Q: Two chains are in play, and the first is the target.
Target, a DUF3247 family protein from Xanthomonadaceae: MGKTAERIHTDRAEIARLESLIARLPNDAHVELTLDDGDVVRGTVAARPTVQVFEDGHGNEGLNALVRLEEVAFDAARTPRDIWVDRIVRIVQLPEL
Starting binder, a minibinder of 63 residues: SEEEREREKAAEAEALMEAYLKEKGLKPKAILVAPQTDPDRYAVGVKLENSPEPSKYFYVRLN

Computed backbone of the complex, before any changes:
Amino acid sequence: MGKTAERIHTDRAEIARLESLIARLPNDAHVELTLDDGDVVRGTVAARPTVQVFEDGHGNEGLNALVRLEEVAFDAARTPRDIWVDRIVRIVQLPEL
Amino acid sequence: SEEEREREKAAEAEALMEAYLKEKGLKPKAILVAPQTDPDRYAVGVKLENSPEPSKYFYVRLN
Repeated sequence: MGKTAERIHTDRAEIARLESLIARLPNDAHVELTLDDGDVVRGTVAARPTVQVFEDGHGNEGLNALVRLEEVAFDAARTPRDIWVDRIVRIVQLPEL
Repeated sequence: SEEEREREKAAEAEALMEAYLKEKGLKPKAILVAPQTDPDRYAVGVKLENSPEPSKYFYVRLN
């Protein structure tokens, strides 16, 4: 399971932040995510993400989480997107009428 | 036809969104509707008239 991530976390504050975000990404949630680069993505959470161990490009190990959004709204390709949870700065639940 | 039925459902989803917005006193400038894997659910984007805000997004479920 030699998974790689550009960013990894080892400190308690960042790990607590990951868990806080994960709590707002339950299975099948309809969400709007704002990322740290200003990108906004809308879709359905495929499965609640879990914190896992990754390696960075410098030989260090640490924690991160990957969330998959399905049926990304108004994306012509409709391809699922894998998003690093630590990139998320805002989560909004989208209403269903 | 199956294609015609899908168009009718998308129009129904748009009409539901329009009714919802009217009830809230909101005037849409544009409504965009996209199908989902679930055939009774539609993703809906709404741009409000005279608003600098980005489009608002909803899901609409048809029963």
Where on the target does the binder sit?

A: It sits on a surface made of strands and loops. His30, Arg42, Gly43, Thr44 and Glu70 of the target lie in strands; Val72, Ala73, Phe74, Asp75, Arg78, Leu94, Pro95, Glu96 and Leu97 lie in loops. The site therefore mixes greasy patches, mainly Phe74, Leu94 and Leu97, with charges of both signs.

Q: And which parts of the binder meet it?

A: A helix and three strands. On the helix, Met17 and Tyr20 rest against the target's Leu97. On strand 1, Leu32 and Ala34 cover Phe74, while the backbone of Pro35 hydrogen-bonds to Arg78. In the loop that follows, Gln36 and Thr37 meet Glu71. Strand 2 brings Arg41, in a salt bridge with Glu96, and Ala43, against Phe74. Strand 3 contributes most: Tyr57, Phe58, Tyr59, Val60 and Arg61 run along Leu94 to Leu97, with Tyr57 also reaching Arg42 and Phe74, and Tyr59 reaching His30.

Q: How firm is all this?

A: Every structure and every outcome here is computed; nothing has been measured at the bench. Each step changes the working design, meaning the best one so far, and is compared with it.

Q: The first step combines three mutations, V33F, P35Y and Y59L. What happens?

A: The modelled interaction gets much weaker, and the working design stays as it is. Before the change, Val33 hardly meets Phe74, Pro35 holds Arg78 through its backbone, and Tyr59 covers His30, Leu94 and Glu96 while its backbone pairs with Pro95 and Leu97. Afterwards the model offers no binding pose it can trust. Losing the aromatic ring at 59 may contribute, but the three changes can't be separated here.

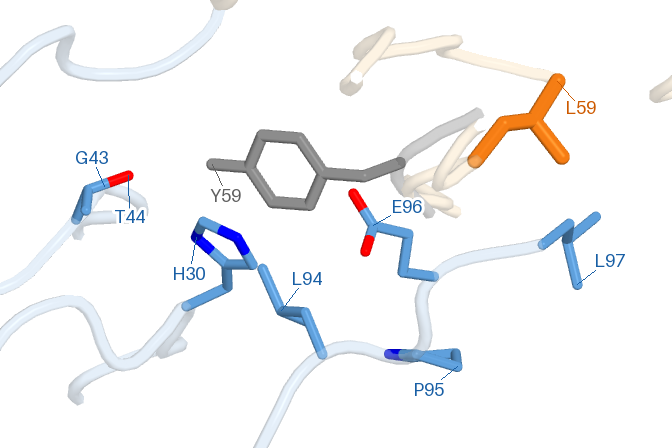
Close-up of Y59L laid onto the earlier design's pose, with the old side chain in gray, the new one in orange and target residues His30, Gly43, Thr44, Leu94, Pro95, Glu96 and Leu97 in blue. Only one of the repeated predictions is pictured each time, with dashes for its possible hydrogen bonds; the text goes by what most predictions agree on, which may be fewer bonds.

Q: Next is R41S, on strand 2, where Arg41 forms a salt bridge with the target's Glu96. Does it matter?

A: Barely: the prediction puts the two designs about level, so Arg41 stays in the working design. Serine has no charge to offer Glu96 and makes no lasting contact with the target. The binder also settles in a different pose, so the contacts can't be compared one for one. The result suggests that this salt bridge alone isn't decisive.

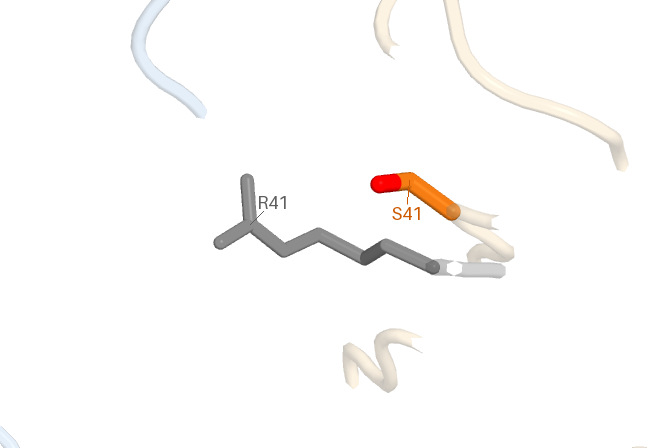
Close-up of R41S, with the old binder laid onto the new pose and no target residue near enough to be drawn.

Q: What about F58I, on strand 3, where Phe58 lies against Pro95 and Leu97 of the target?

A: It comes out behind in the prediction, and Phe58 is kept. Isoleucine is also greasy, but it is smaller and has no ring, and the modelled complex loses its dependable pose. A likely reason is that it covers less of the Pro95 and Leu97 surface.

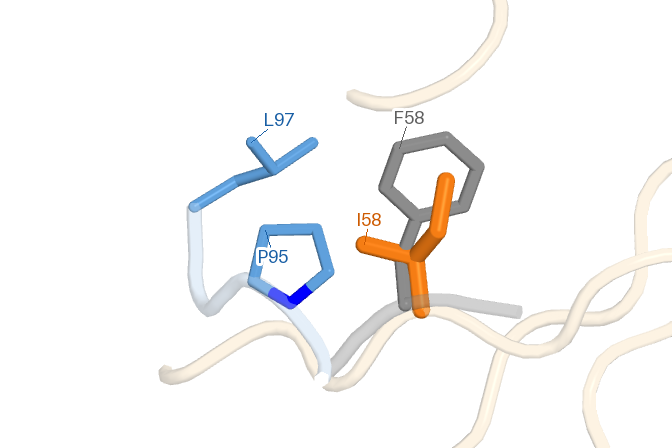
Close-up of F58I laid onto the earlier design's pose, with target residues Pro95 and Leu97.

Q: Then P35Y on its own. Pro35 ends strand 1, and its backbone hydrogen-bonds to the target's Arg78.

A: The modelled interface deteriorates badly, and the working design keeps Pro35. With tyrosine there, no reliable placement emerges, so the Arg78 bond can't be counted on. Tyrosine is much bulkier than proline, and the space beside the target may not accommodate it.

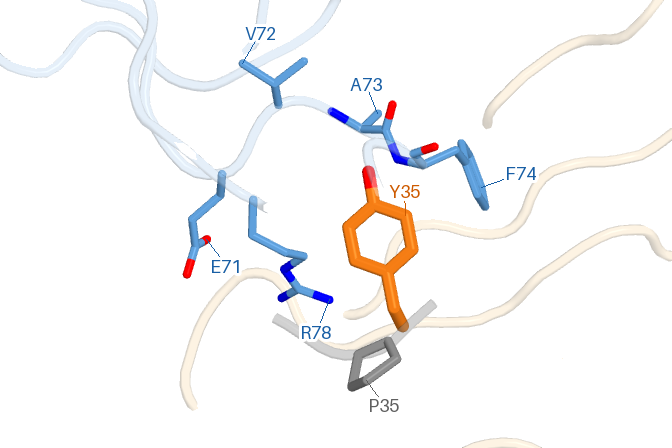
Close-up of P35Y laid onto the earlier design's pose, with target residues Glu71, Val72, Ala73, Phe74 and Arg78.

Q: Another triple: L32V, V44L and V60F. Leu32 covers Phe74, Val44 only grazes it, and Val60 touches Leu97. All the replacements are greasy too.

A: Even so, the modelled interaction gets weaker, and none of the three is carried forward. The model no longer commits to a pose. Each swap changes size rather than polarity, so the fit may suffer, but nothing shows which of the three is responsible.

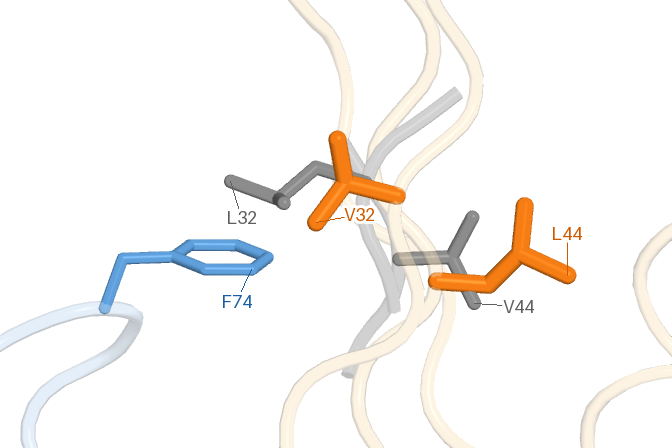
Close-up of L32V and V44L laid onto the earlier design's pose, with target residue Phe74.

Q: Now the helix. Y20K replaces the tyrosine that rests on the target's Leu97.

A: This falls far behind in the prediction, so Tyr20 remains. Leu97 is a greasy neighbour, and lysine swaps an aromatic ring for a flexible, charged chain. That mismatch probably explains why the model loses confidence in the whole arrangement.

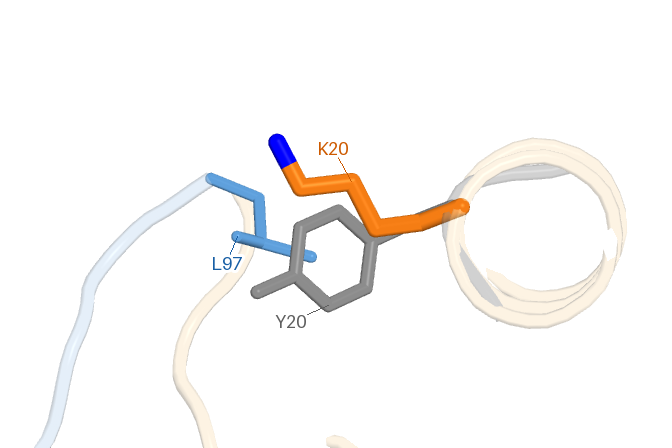
Close-up of Y20K laid onto the earlier design's pose, with target residue Leu97.

Q: Y59W keeps an aromatic ring on strand 3, but a larger one. Tyr59 packs against the target's His30, Leu94 and Glu96, and its backbone pairs with Pro95 and Leu97.

A: The modelled interface deteriorates, and Tyr59 stays. No pose with tryptophan can be relied on. Since aromatic character is preserved, the extra bulk is the simplest suspect.

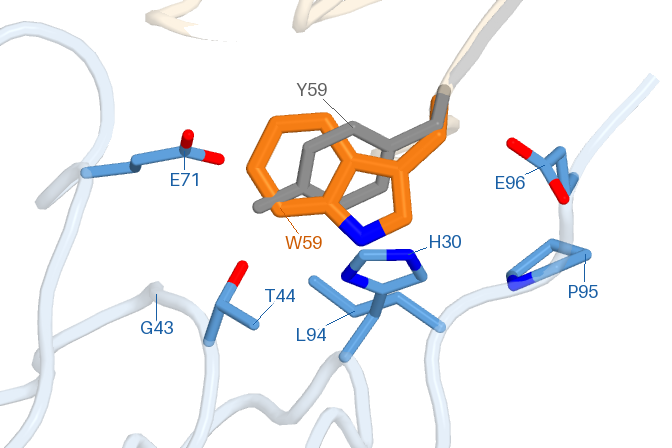
Close-up of Y59W, with target residues His30, Gly43, Thr44, Glu71, Leu94, Pro95 and Glu96.

Q: Back to position 58, with F58L. Does leucine serve against Pro95 and Leu97?

A: No, it too comes out behind, and the working design is unchanged. Leucine is greasy but ringless, and the predicted pose again becomes untrustworthy. As with isoleucine, the lost ring surface is a plausible cause.

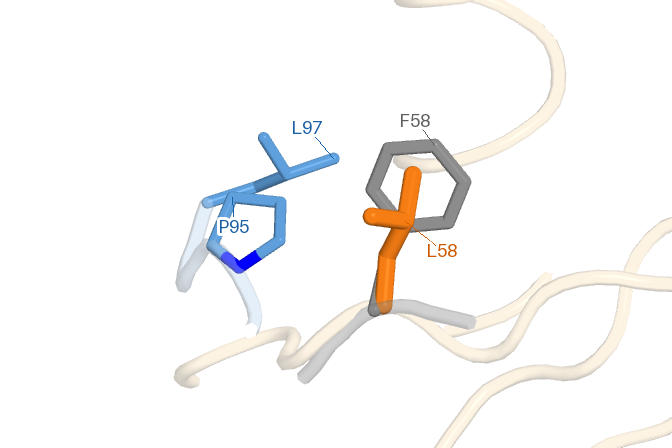
Close-up of F58L laid onto the earlier design's pose, with target residues Pro95 and Leu97.

Q: Q36F is in the loop after strand 1, where Gln36 lies against the target's Glu71. What does a phenylalanine do?

A: It makes the modelled interaction weaker, so Gln36 is retained. Glutamine is polar and can sit comfortably beside an acidic residue. Phenylalanine puts a greasy ring there instead, which may be why no firm pose results.

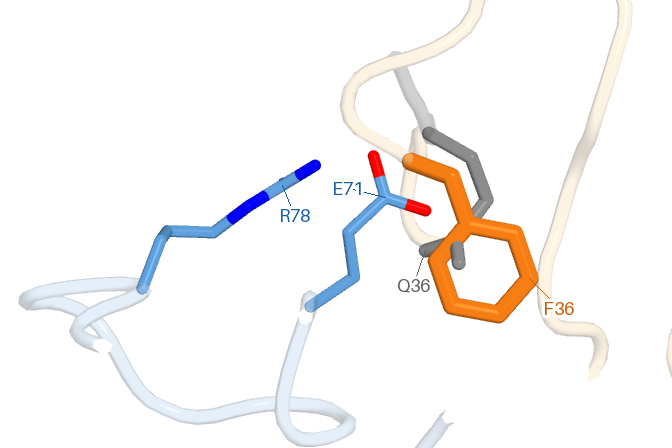
Close-up of Q36F laid onto the earlier design's pose, with target residues Glu71 and Arg78.

Q: The next step joins L32V, A43V and Y59E. Leu32 and Ala43 both cover Phe74, and Tyr59 is the strand 3 residue by His30, Leu94 and Glu96.

A: The prediction drops sharply, and all three mutations are set aside. The binding pose is no longer dependable. Glutamate at 59 would bring a negative charge near the target's own Glu96, a likely source of repulsion. The two valines may matter as well, and this step can't apportion the loss.

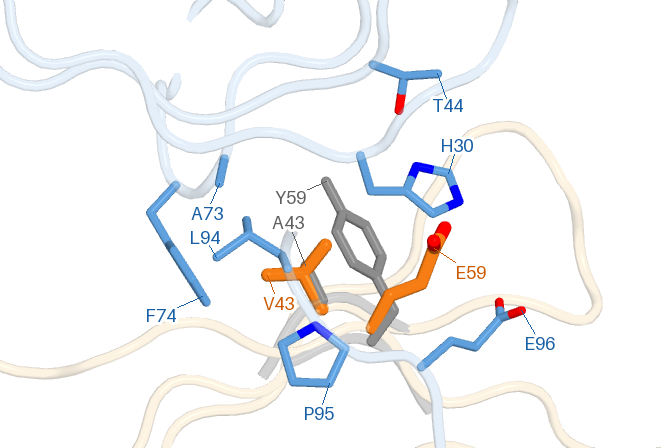
Close-up of Y59E and A43V laid onto the earlier design's pose, with target residues His30, Thr44, Ala73, Phe74, Leu94, Pro95 and Glu96.

Q: V33W, then. Val33 is on strand 1 and has only a marginal contact with Phe74. Can a big ring do more there?

A: Not according to the model: the design comes out behind, and Val33 stays. Tryptophan yields no pose worth trusting. So little contact exists beforehand that the interface doesn't explain the loss; a disturbance within the binder is possible, but unproven.

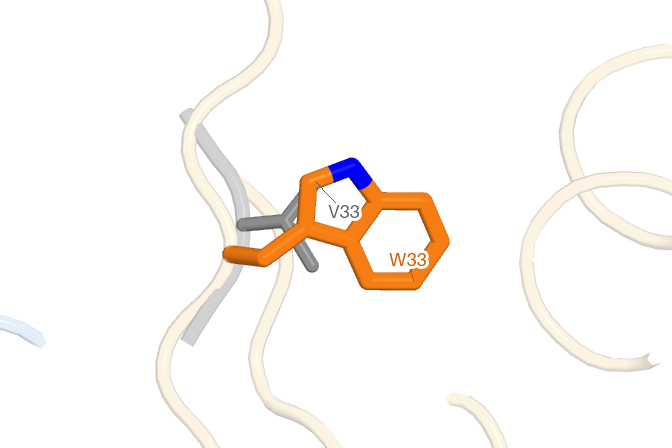
Close-up of V33W, with no target residue near enough to be drawn.

Q: Three at once again: V33T, Y57H and F58M. Tyr57 packs on Arg42, Phe74 and Leu94, and Phe58 on Pro95 and Leu97.

A: The modelled interface gets worse, and the working design carries on without them. Confidence in the pose is lost. Two large aromatic residues give way to a smaller, more polar ring and a ringless chain, which probably reduces greasy cover, though the share of each mutation is unknown.

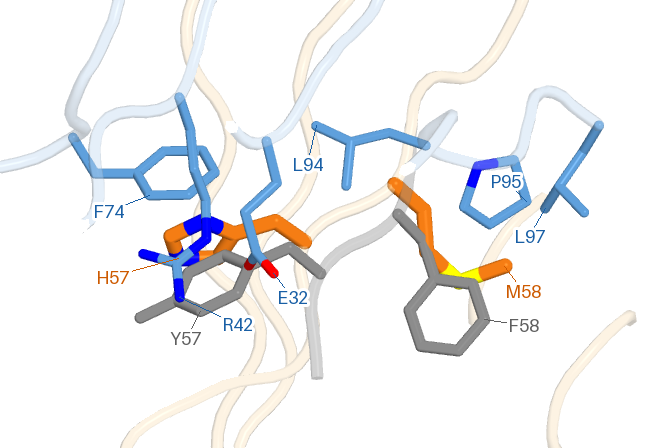
Close-up of Y57H and F58M, with target residues Glu32, Arg42, Phe74, Leu94, Pro95 and Leu97.

Q: F58H keeps a ring at position 58, but a smaller and more polar one. Is a ring enough for Pro95 and Leu97?

A: It isn't: the variant trails in the prediction, and Phe58 holds its place. The pose becomes uncertain once more. Histidine is less greasy than phenylalanine, so it probably suits this patch less well. Being aromatic isn't sufficient here.

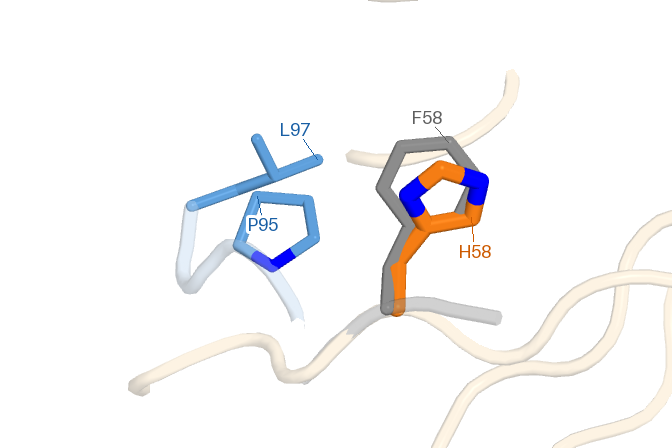
Close-up of F58H laid onto the earlier design's pose, with target residues Pro95 and Leu97.

Q: Now F58L, Y59F and V60T together, three neighbours on strand 3. Tyr59 loses only its hydroxyl, while Val60, which touches Leu97, becomes polar.

A: The modelled interaction is far weaker, and the whole set is dropped. No credible pose remains. F58L is already unfavorable alone, so it may well contribute here, but the parts played by Y59F and V60T stay open.

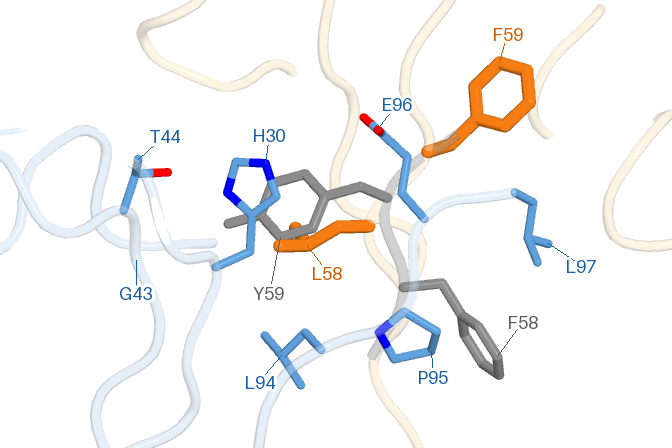
Close-up of Y59F and F58L laid onto the earlier design's pose, with target residues His30, Gly43, Thr44, Leu94, Pro95, Glu96 and Leu97.

Q: Y59F returns in different company, with R41K and G45R, both on strand 2. Arg41 bridges to Glu96, and Gly45 scarcely meets Phe74.

A: This combination comes out ahead, and all three mutations enter the working design. Phe59 keeps every contact Tyr59 had, so the hydroxyl seems dispensable. Lys41 now lies against His30 rather than bridging to Glu96, and Arg45 covers Phe74. Arg61 also gains packing on Glu96, while Phe58 loses its contact with Leu97. Added cover from Arg45 may help, but the gain belongs to the set.

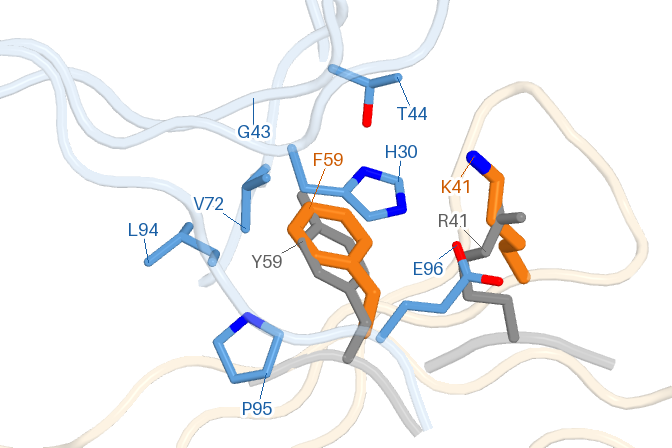
Close-up of Y59F and R41K, with target residues His30, Gly43, Thr44, Val72, Leu94, Pro95 and Glu96.

Q: Starting from that design, F59N puts a small polar side chain where Phe59 meets His30, Leu94 and Glu96. What then?

A: The modelled interface deteriorates severely, and Phe59 is kept. Asparagine leaves the model without a convincing pose. It offers neither the size nor the greasy surface of phenylalanine, which likely leaves Leu94 poorly covered.

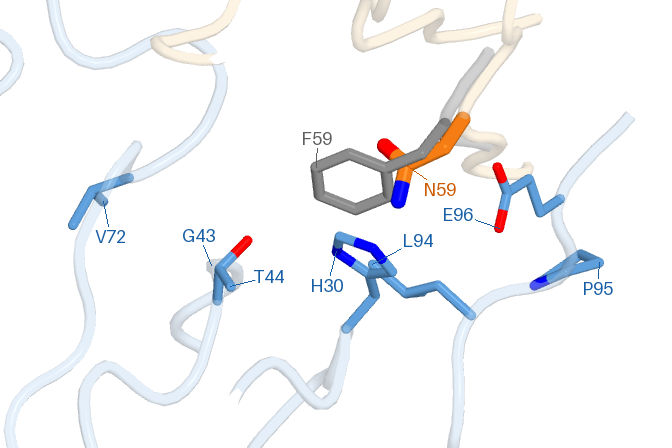
Close-up of F59N, with target residues His30, Gly43, Thr44, Val72, Leu94, Pro95 and Glu96.

Q: R61K exchanges one positive side chain for another at the end of strand 3. Arg61 packs on Glu96, forms a salt bridge with it, and pairs with Leu97 through its backbone.

A: The prediction improves, and Lys61 joins the working design. It keeps the packing on Glu96 and the backbone pairing with Leu97, but the salt bridge no longer registers. Pro35 gains packing on Arg78. Lysine retains the positive charge that suits Glu96, yet these contacts don't really explain why it does better than arginine.

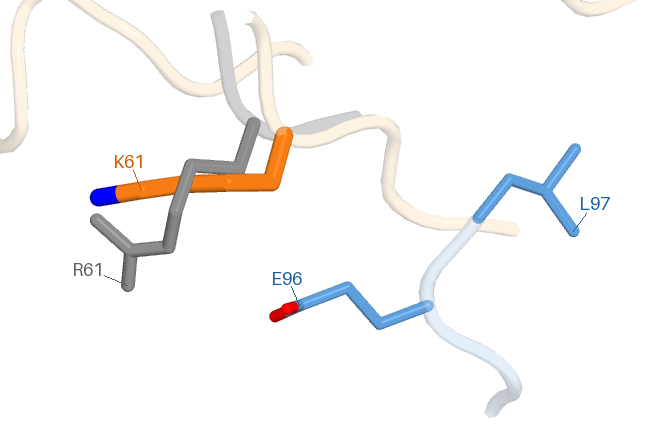
Close-up of R61K, with target residues Glu96 and Leu97.

Q: And L32Q, which puts a polar side chain on strand 1, where Leu32 covers Phe74?

A: The modelled interaction gets much stronger, and Gln32 is adopted. It still packs on Phe74, so that contact survives the loss of a greasy side chain. Nearby, the backbone of Pro35 again bonds to Arg78, and Thr37 moves its hydrogen bonds from Glu71 to Glu70, while Gln36 gives up Glu71. Glutamine evidently has enough length to cover Phe74, but the contacts alone don't account for so large a gain.

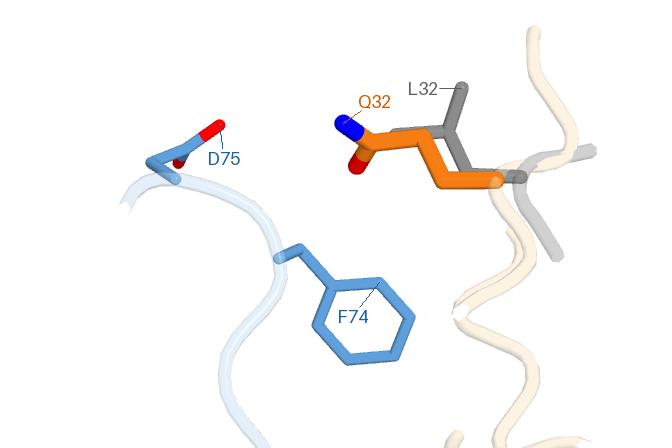
Close-up of L32Q, with target residues Phe74 and Asp75.

Q: Which design is the best overall, then?

A: The one carrying L32Q, R41K, G45R, Y59F and R61K, predicted to be far better than the start.
Final binder: SEEEREREKAAEAEALMEAYLKEKGLKPKAIQVAPQTDPDKYAVRVKLENSPEPSKYFFVKLN
Its modelled interface is confident. Lys41 meets His30 and forms a salt bridge with Glu96, Arg45 packs on Phe74 and forms one with Asp75, and Phe59 spans His30, Val72, Leu94 and Glu96.

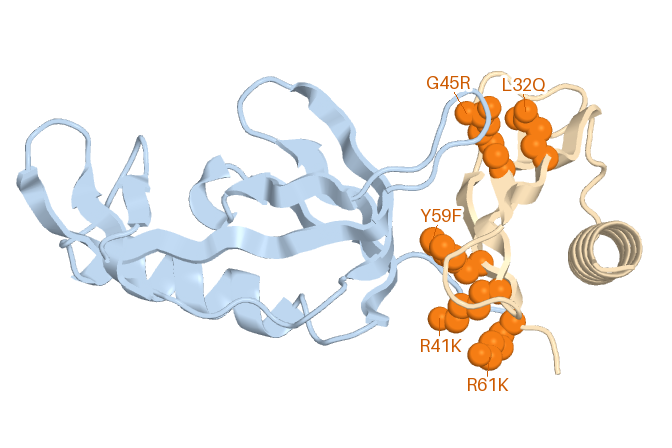
The whole final complex, with the target in pale blue, the binder in pale orange and the side chains that differ from the start shown as orange spheres.

Q: What does this target want from a binder?

A: Above all, the predictions favor a well-fitted strand 3 along Leu94 to Leu97. Position 58 wants phenylalanine: isoleucine, leucine and histidine each fail alone. Position 59 suits phenylalanine or tyrosine; tryptophan and asparagine each do worse, while leucine and glutamate appear only in losing combinations. Position 61 favors lysine over arginine, near the target's Glu96. On the helix, Tyr20 is worth keeping against Leu97, and lysine is a poor substitute.

Around Phe74, cover need not be purely greasy. Glutamine at 32 is strongly favored, and arginine at 45 belongs to a winning set, though its own share is unknown. Position 41 is tolerant: serine is about level with arginine, and lysine works within that same set.

What the predictions advise against is bulk at the edge: tyrosine at 35, phenylalanine at 36 and tryptophan at 33 all lose on their own. Valine at 32 or 43 and changes at 57 or 60 have been seen only in losing groups, so they call for caution rather than a firm rule.